# Designing a minibinder against a DUF4123 domain-containing protein

The target is a DUF4123 domain-containing protein from Gammaproteobacteria.

Target sequence: MLLWITDTPELFTETENLVIRSPDQLSATSPQGPTFVVIDIRLPQQALINWAVQRKQTTLWWLPAVDIPDPHCGVMAADCSAAEFIPLLSHIYHREGVITLAPGELESALCNNRYARVFLAPTESGDLIDSQEWSLGYAIHRGLDGSLDDFQLVTDLVRSRFKINTLYCLCEPGNGVNLVLTFSN

Starting binder: GRIRLPLHLFLRKELAEEAAEEAGAKSEKVEENIIKVTLPQGIVYFVYDEDGNLISAMEYEELN

Predicted starting complex, target first:
């Protein structure tokens, strides 16, 4: 279960794996209860910070304007909205796939890195988007059939735009927004 | 039960096929630097640099 904390929970649709709450709806929620929390509040009040600092489990801050607590991770820039990203993140986090490596590596990346950025996956090669060398990239792609040719296309496109040391690519059938998450300290 | 691929056992190219066998998965070298691991529910490609270090992993799973 992923908990999404936002000031406007009524604007979004819950799923079986995605619970959505405002900060004032947390009174019955132990900070250590949820396995994964996303804090989608740019300027959190102290009460929320005090609640969140008690967490040692996976905690991600979406575009925060404050310093985030250790050992939490912050998405500091994004090409997409929270509404495009967080439901997708919930899906891949709760997916019981053949490979638990991808969910486990995502958790490890979030627990071991201070900063993240979220990009729309490139659809064409070109110049680097950022000169920074990223320690890790996690690409999420839909609409592929798992062929080596598709895999090589995706990784070549991503590496044409980003300097990434290690690239994990999660591919699955269906439709959706294709994203690249990059991590640094 | 589900087959799991412990990533730390796939960090070196020369050890990847043994790691797949220990996990109960089928593997094959499809390119000099690319190992394909086949599972009942999906496929993983591990891509290595010329020194044998893992640089990319791609997983694909049929959802149905």
């Amino acid at each position: 279960m992923l908990l999404w904390i936002t000031d406007t929970p009524e604007l979004f649709t819950e799923t079986e794996n995605l619970v959505i709450r405002s900060p004032d709806q947390l009174s019955a929620t132990s900070p250590q209860g949820p396995t994964f929390v996303v804090i989608d509040i740019r300027l959190p009040q102290q009460a929320l910070i005090n609640w969140a600092v008690q967490r040692k489990q996976t905690t991600l801050w979406w575009l925060p304007a404050v310093d985030i607590p250790d050992p939490h991770c912050g998405v500091m820039a994004a090409d997409c909205s929270a509404a495009e990203f967080i439901p997708l993140l919930s899906h891949i986090y709760h997916r019981e796939g053949v490979i638990t490596l991808a969910p486990g590596e995502l958790e490890s990346a979030l627990c071991n890195n201070r900063y993240a950025r979220v990009f729309l996956a490139p659809t064409e090669s070109g110049d680097l988007i950022d000169s920074q060398e990223w320690s890790l990239g996690y690409a999420i792609h839909r609409g592929l059939d798992g062929s080596l040719d598709d895999f090589q296309l995706v990784t070549d496109l991503v590496r044409s735009r980003f300097k990434i040391n290690t690239l994990y690519c999660l591919c699955e059938p269906g439709n959706g927004v294709n994203l690249v998450l990059t991590f640094s300290n | 039960g589900r087959i799991r691929l412990p990533l730390h056992l796939f960090l070196r190219k020369e050890l990847a096929e043994e790691a797949a066998e220990e996990a109960g998965a089928k593997s094959e070298k499809v390119e000099e630097n690319i190992i394909k691991v086949t599972l009942p529910q999906g496929i993983v490609y591990f891509v290595y640099d010329e020194d044998g270090n893992l640089i990319s992993a791609m997983e694909y799973e049929e959802l149905n």

Every structure and every effect on binding described here comes from computation, and none from experiment.

## The binder's fourth strand

The first design carries Met58→Phe in the binder's fourth strand, and predicted binding is essentially unchanged. Met58 lies against the target's Phe151, Cys169 and Cys171. The phenyl ring keeps all three contacts and also reaches target Gly146. This largely nonpolar patch appears to accept either a flexible or an aromatic hydrophobic side chain, and methionine stays.

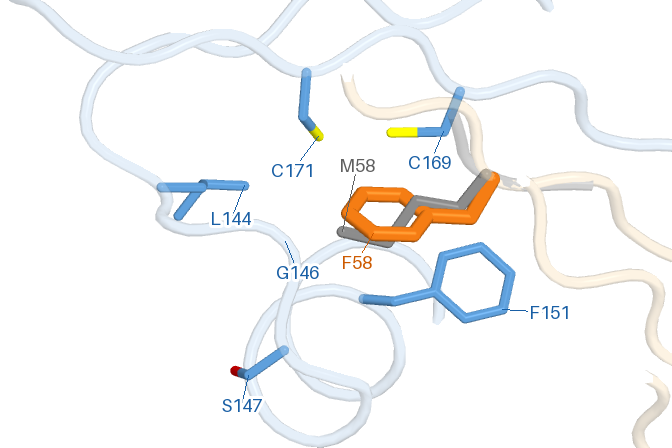
Met58→Phe near target Gly146, Phe151, Cys169 and Cys171, with the old side chain in gray, the new one in orange and target residues in blue. Each close-up shows one of several predicted models, with close polar atoms joined by dashes; a bond that most other predictions lack is treated as absent in the text.

With Met58→Pro and Leu63→Tyr together, predicted binding is far weaker than for the starting binder. The complex can no longer be modelled reliably, so there are no new contacts to interpret. Leu63, in the binder's tail, had no consistent partner, whereas Met58 sits in a strand that pairs with the target's backbone from Leu167 to Cys171. Proline lacks an amide hydrogen and fits poorly within a strand, which makes it the likelier cause, though neither mutation is tested alone.

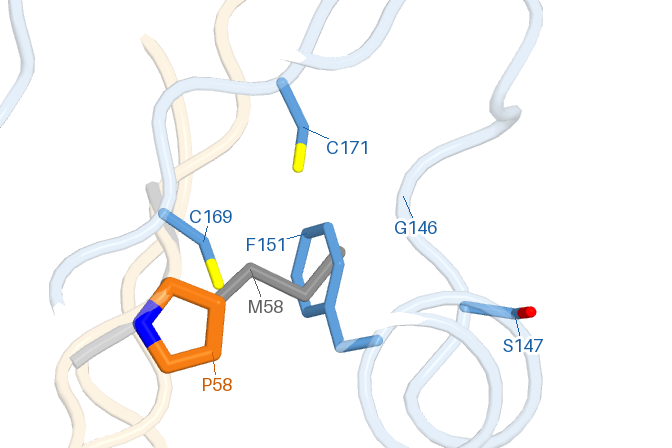
Met58→Pro, with target Gly146, Ser147, Phe151, Cys169 and Cys171.

Glu61→Gln, at the end of the same strand, is computed to be favorable. The glutamate formed a salt bridge with target Arg95 and rested on Val98. Glutamine gives these up, but hydrogen-bonds to the backbone of target Glu96, while its own backbone pairs with Cys171. A neutral amide can donate a hydrogen bond and may sit more comfortably near the acidic Glu96. This becomes the best design so far.

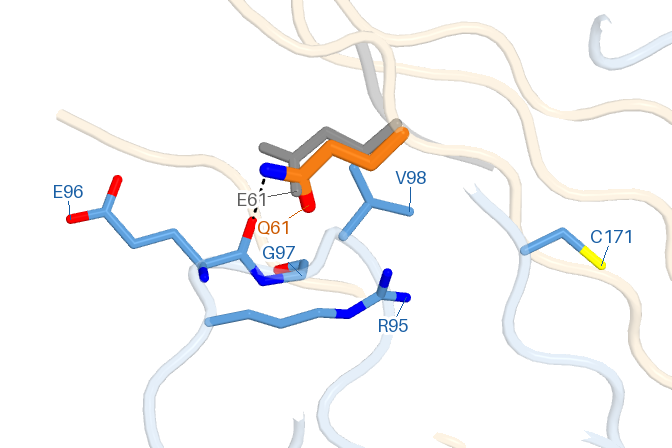
Glu61→Gln, with target Arg95, Glu96, Gly97, Val98 and Cys171.

## Around the target's Val98, Phe151 and Gly146

The next design adds Gln41→His in a binder loop and Val47→Glu in the third strand, and predicted binding is stronger. Histidine leans on target Val98, as glutamine did. Val47 had lost steady contact with the target in the previous design, while the longer glutamate reaches Phe151, presumably with its methylene groups. The binder's Val30 also gains contact with target Leu148, and its Ile34 with Phe151 and Gln152, although Met58 and Tyr60 lose some packing. The gain cannot be assigned to either mutation, and both are carried forward in the best design so far.

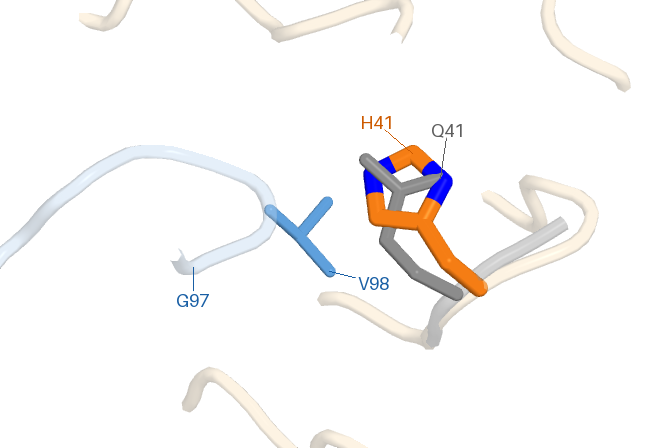
Gln41→His, with target Gly97 and Val98.

Tyr60→Glu, in the fourth strand, makes predicted binding much weaker. The tyrosine spans two target segments, touching Asp145 and Gly146 on one and Cys171, Glu172 and Pro173 on the other. Glutamate retains only Gly146, and the binder's Tyr45 loses its hydrogen bond to that residue's backbone. Losing the broad ring probably accounts for much of the cost, and a negative charge near Asp145 and Glu172 may add to it.

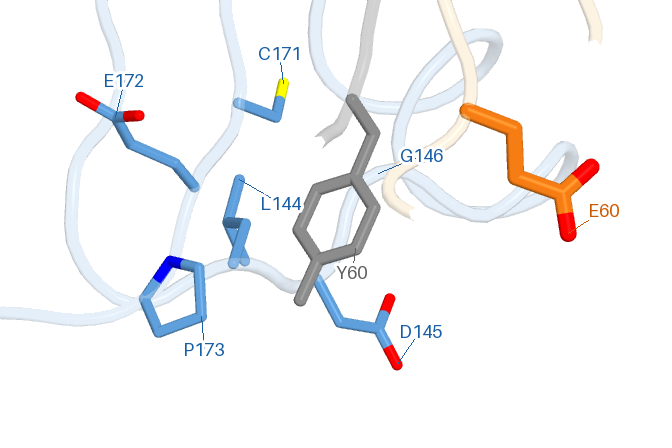
Tyr60→Glu, with target Leu144, Asp145, Gly146, Cys171, Glu172 and Pro173.

Tyr60→Pro is computed to be unfavorable too, though less severely. Proline touches target Phe151 and its backbone accepts a hydrogen bond from Arg95, but the tyrosine's contacts are gone, as is the bond from binder Tyr45 to Gly146. The neighboring Gln61 picks up Cys171 and Pro173, which may partly compensate. Since an uncharged replacement also loses ground, the ring's packing seems to matter in itself.

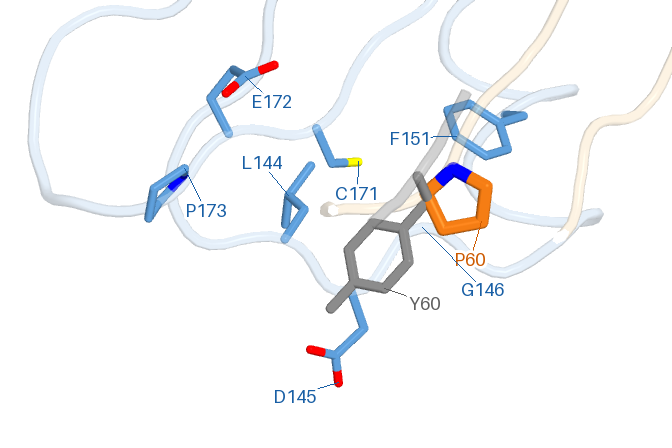
Tyr60→Pro, with target Leu144, Asp145, Gly146, Phe151, Cys171, Glu172 and Pro173.

Predicted binding is weaker with Glu47→Ala in the third strand. Both side chains touch target Phe151, so the contacts offer no clear explanation. Glutamate may cover more of the ring, or its charge may suit the surroundings. It stays, although this comparison with alanine does not establish its advantage over the original valine.

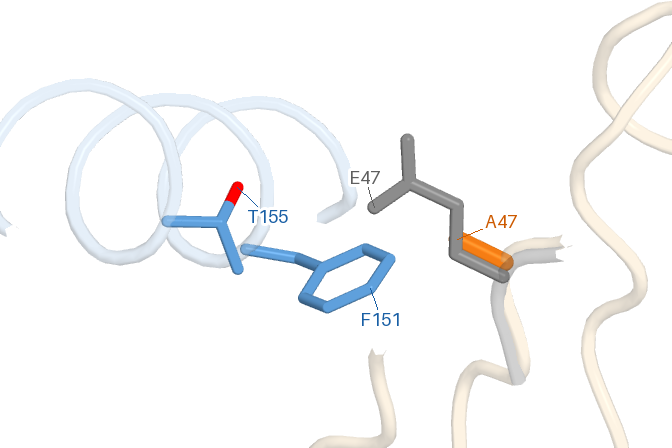
Glu47→Ala, with target Phe151 and Thr155.

## The binder's loops and third strand

Leu54→Lys, in the loop leading into the fourth strand, leaves predicted binding about where it was. Leucine only grazes target Thr166 and Tyr168. Lysine forms a hydrogen bond with Tyr168, while the binder's Glu59 loses contact with Leu170. A hydrogen bond at the edge of an interface competes with water and may be worth little. Leucine is kept.

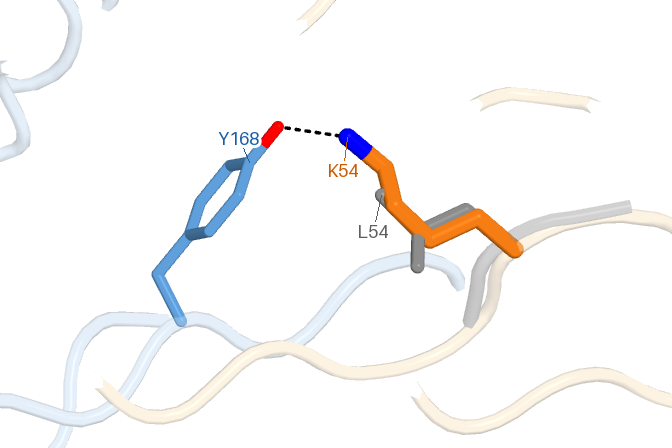
Leu54→Lys, with target Tyr168.

His41→Asn is computed to be roughly neutral. The smaller loop residue only brushes target Val98, where histidine rested against it, and the binder's Gln61 regains a backbone hydrogen bond with Cys171 that had lapsed. Either these changes offset each other or the histidine contact contributes little. The best design so far keeps His41.

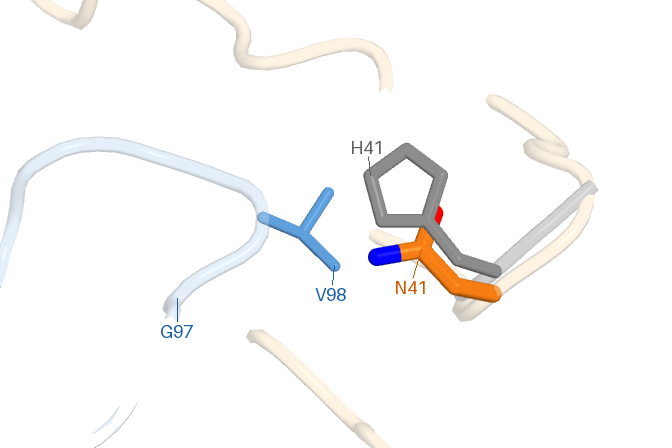
His41→Asn, with target Gly97 and Val98.

With Val44→Ala in the third strand, predicted binding is stronger. Valine touched target Val98 and Ile99, and alanine touches only Ile99. The binder's Leu39 and Glu59 also lose packing on Val98, but its Leu5 gains a backbone hydrogen bond with Thr100, Tyr60 reaches Leu144 again, and Gln61 pairs with Cys171. Trimming the branched side chain plausibly lets the two backbones settle closer together. Ala44 joins the best design so far.

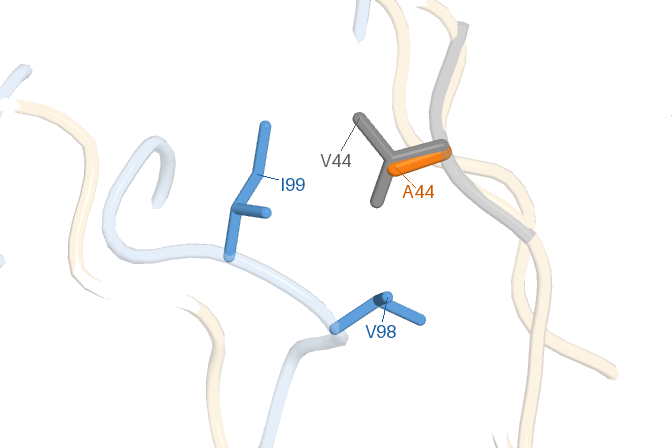
Val44→Ala, with target Val98 and Ile99.

## The target from Leu144 to Gln152

Combining Tyr45→Arg in the third strand with Tyr60→Lys in the fourth is computed to be strongly unfavorable. Tyr45 covered target Gly146, Ser147, Leu148 and Phe151 and hydrogen-bonded to the backbone of Gly146 and Leu148. Arginine offers just a hydrogen bond to Gln152. Lys60 bonds to the Gly146 backbone and touches Leu148 and Cys171, but misses most of the tyrosine's surface, including its bond to the Leu144 backbone. The binder's Val30 and Ile34 also come away from Leu148. Flexible, charged chains seem to be poor substitutes for the rings, though their separate costs are unknown.

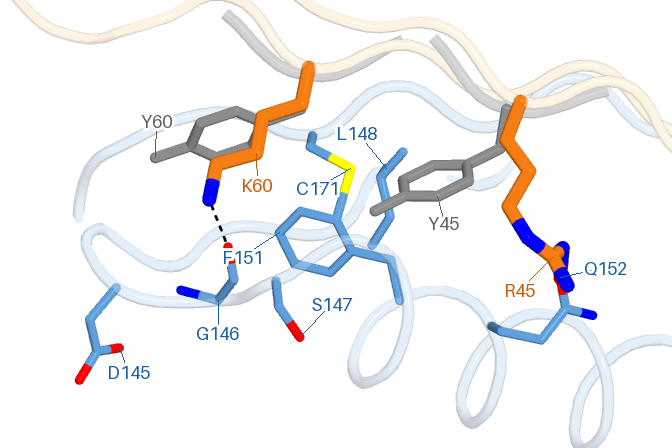
Tyr60→Lys and Tyr45→Arg, with target Asp145, Gly146, Ser147, Leu148, Phe151, Gln152 and Cys171.

Glu31→Ser in the first strand, paired with Tyr60→Asp, gives far weaker predicted binding. Glu31 had only marginal contact with target Leu148 and Gln152, and serine has no steady partner. Asp60 keeps only Gly146, and the hydrogen bonds from binder Tyr45 to Gly146 and from Gln61 to Cys171 disappear. The resemblance to the Glu60 design points to position 60, although a contribution from Ser31 cannot be excluded.

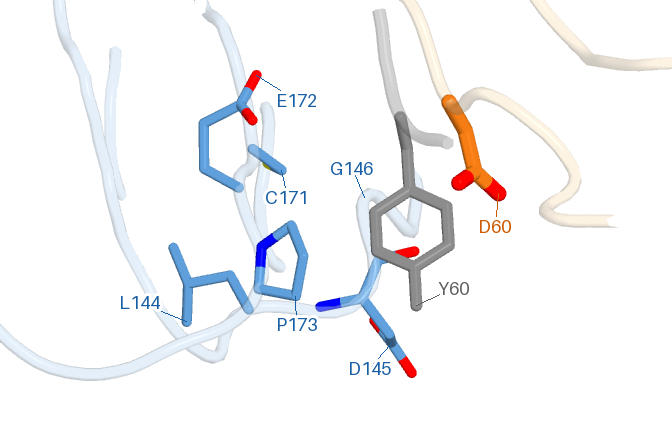
Tyr60→Asp, with target Leu144, Asp145, Gly146, Cys171, Glu172 and Pro173.

## The target loop from Arg95 to Ala102

Leu39→Gln, in the binder's second strand, weakens predicted binding. Both residues merely skim target Val98, so the interface does not account for the difference. Leucine may help the binder's own hydrophobic packing in a way that a polar amide cannot.

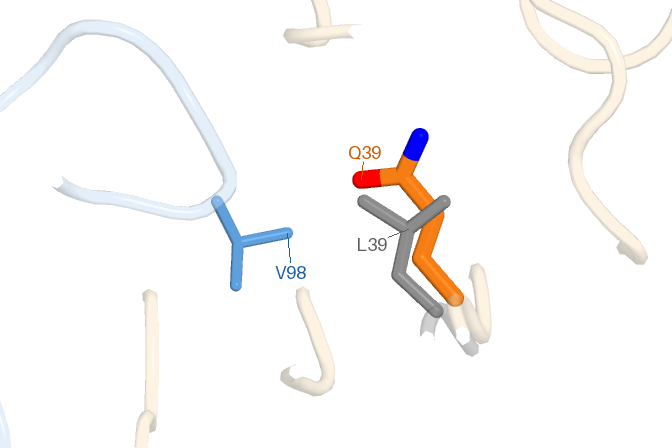
Leu39→Gln, with target Val98.

Near the binder's N terminus, Arg2→Leu is computed to be unfavorable. Arginine formed a salt bridge with target Glu96 in the starting complex, but by now it hardly touches that residue, and the same is true of leucine. The only contact change is a gain, between binder Leu7 and target Leu101, which leaves the result unexplained. A longer-range attraction between arginine and Glu96 is one possibility.

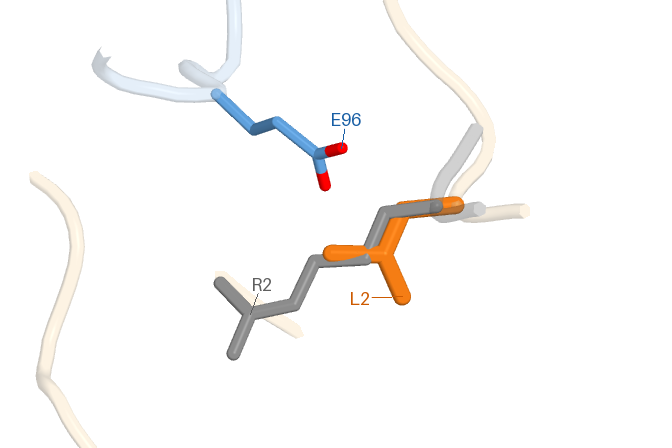
Arg2→Leu, with target Glu96.

Predicted binding is weaker for Glu59→Tyr in the fourth strand. The glutamate forms a salt bridge with target Arg95, hydrogen-bonds to the Val98 backbone and lies against Gly97, Ile99, Leu101 and Leu170. Tyrosine preserves the backbone pairing with Cys169 and Cys171, but its ring touches only Leu101 and Ala102, and both polar side-chain interactions vanish. The binder's Leu5 also loses its bond to Thr100. The carboxylate probably helps hold this loop in place, and Glu59 stays.

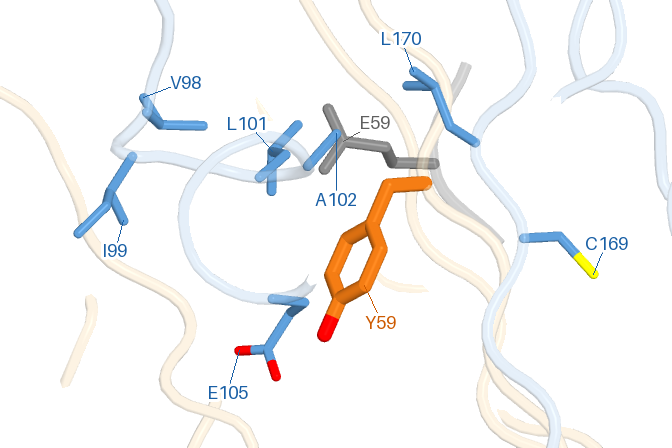
Glu59→Tyr, with target Val98, Ile99, Leu101, Ala102, Glu105, Cys169 and Leu170.

## The interface as a whole

The best design overall carries Gln41→His, Val44→Ala, Val47→Glu and Glu61→Gln. Its predicted binding is far stronger than that of the starting binder, and its interface is modelled with confidence.

Final binder: GRIRLPLHLFLRKELAEEAAEEAGAKSEKVEENIIKVTLPHGIAYFEYDEDGNLISAMEYQELN

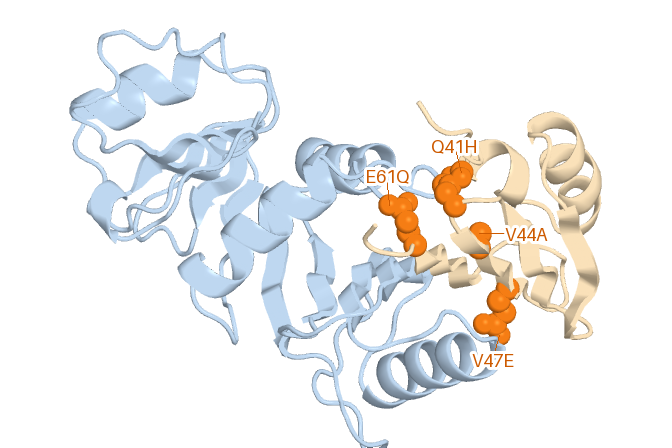
The final complex, with the target in pale blue, the binder in pale orange and side chains that differ from the start as orange spheres.

The predictions favor a binder whose strand, residues 55 to 61 here, pairs with the target's backbone at Leu167, Cys169 and Cys171. Along that strand they favor a hydrophobic side chain at 58, either methionine or phenylalanine, against target Phe151. They also favor glutamate at 59 to engage Arg95 and the Val98 backbone, tyrosine at 60 to bridge the segments around Gly146 and Pro173, and glutamine over glutamate at 61 beside Glu96.

In the binder's third strand, the predictions favor a small residue at 44 against target Ile99, and glutamate over alanine at 47. Tyr45 makes broad contact from Gly146 to Phe151 and looks worth keeping, though it is only replaced together with Tyr60. Positions 41 and 54 tolerate the substitutions tried, while Leu39 and Arg2 are preferred despite scant contact with the target.

The changes to avoid, on these predictions, are replacing Tyr60 with a charged residue or proline, exchanging the carboxylate at 59 for a bulky ring and, probably, putting proline in the middle of the pairing strand.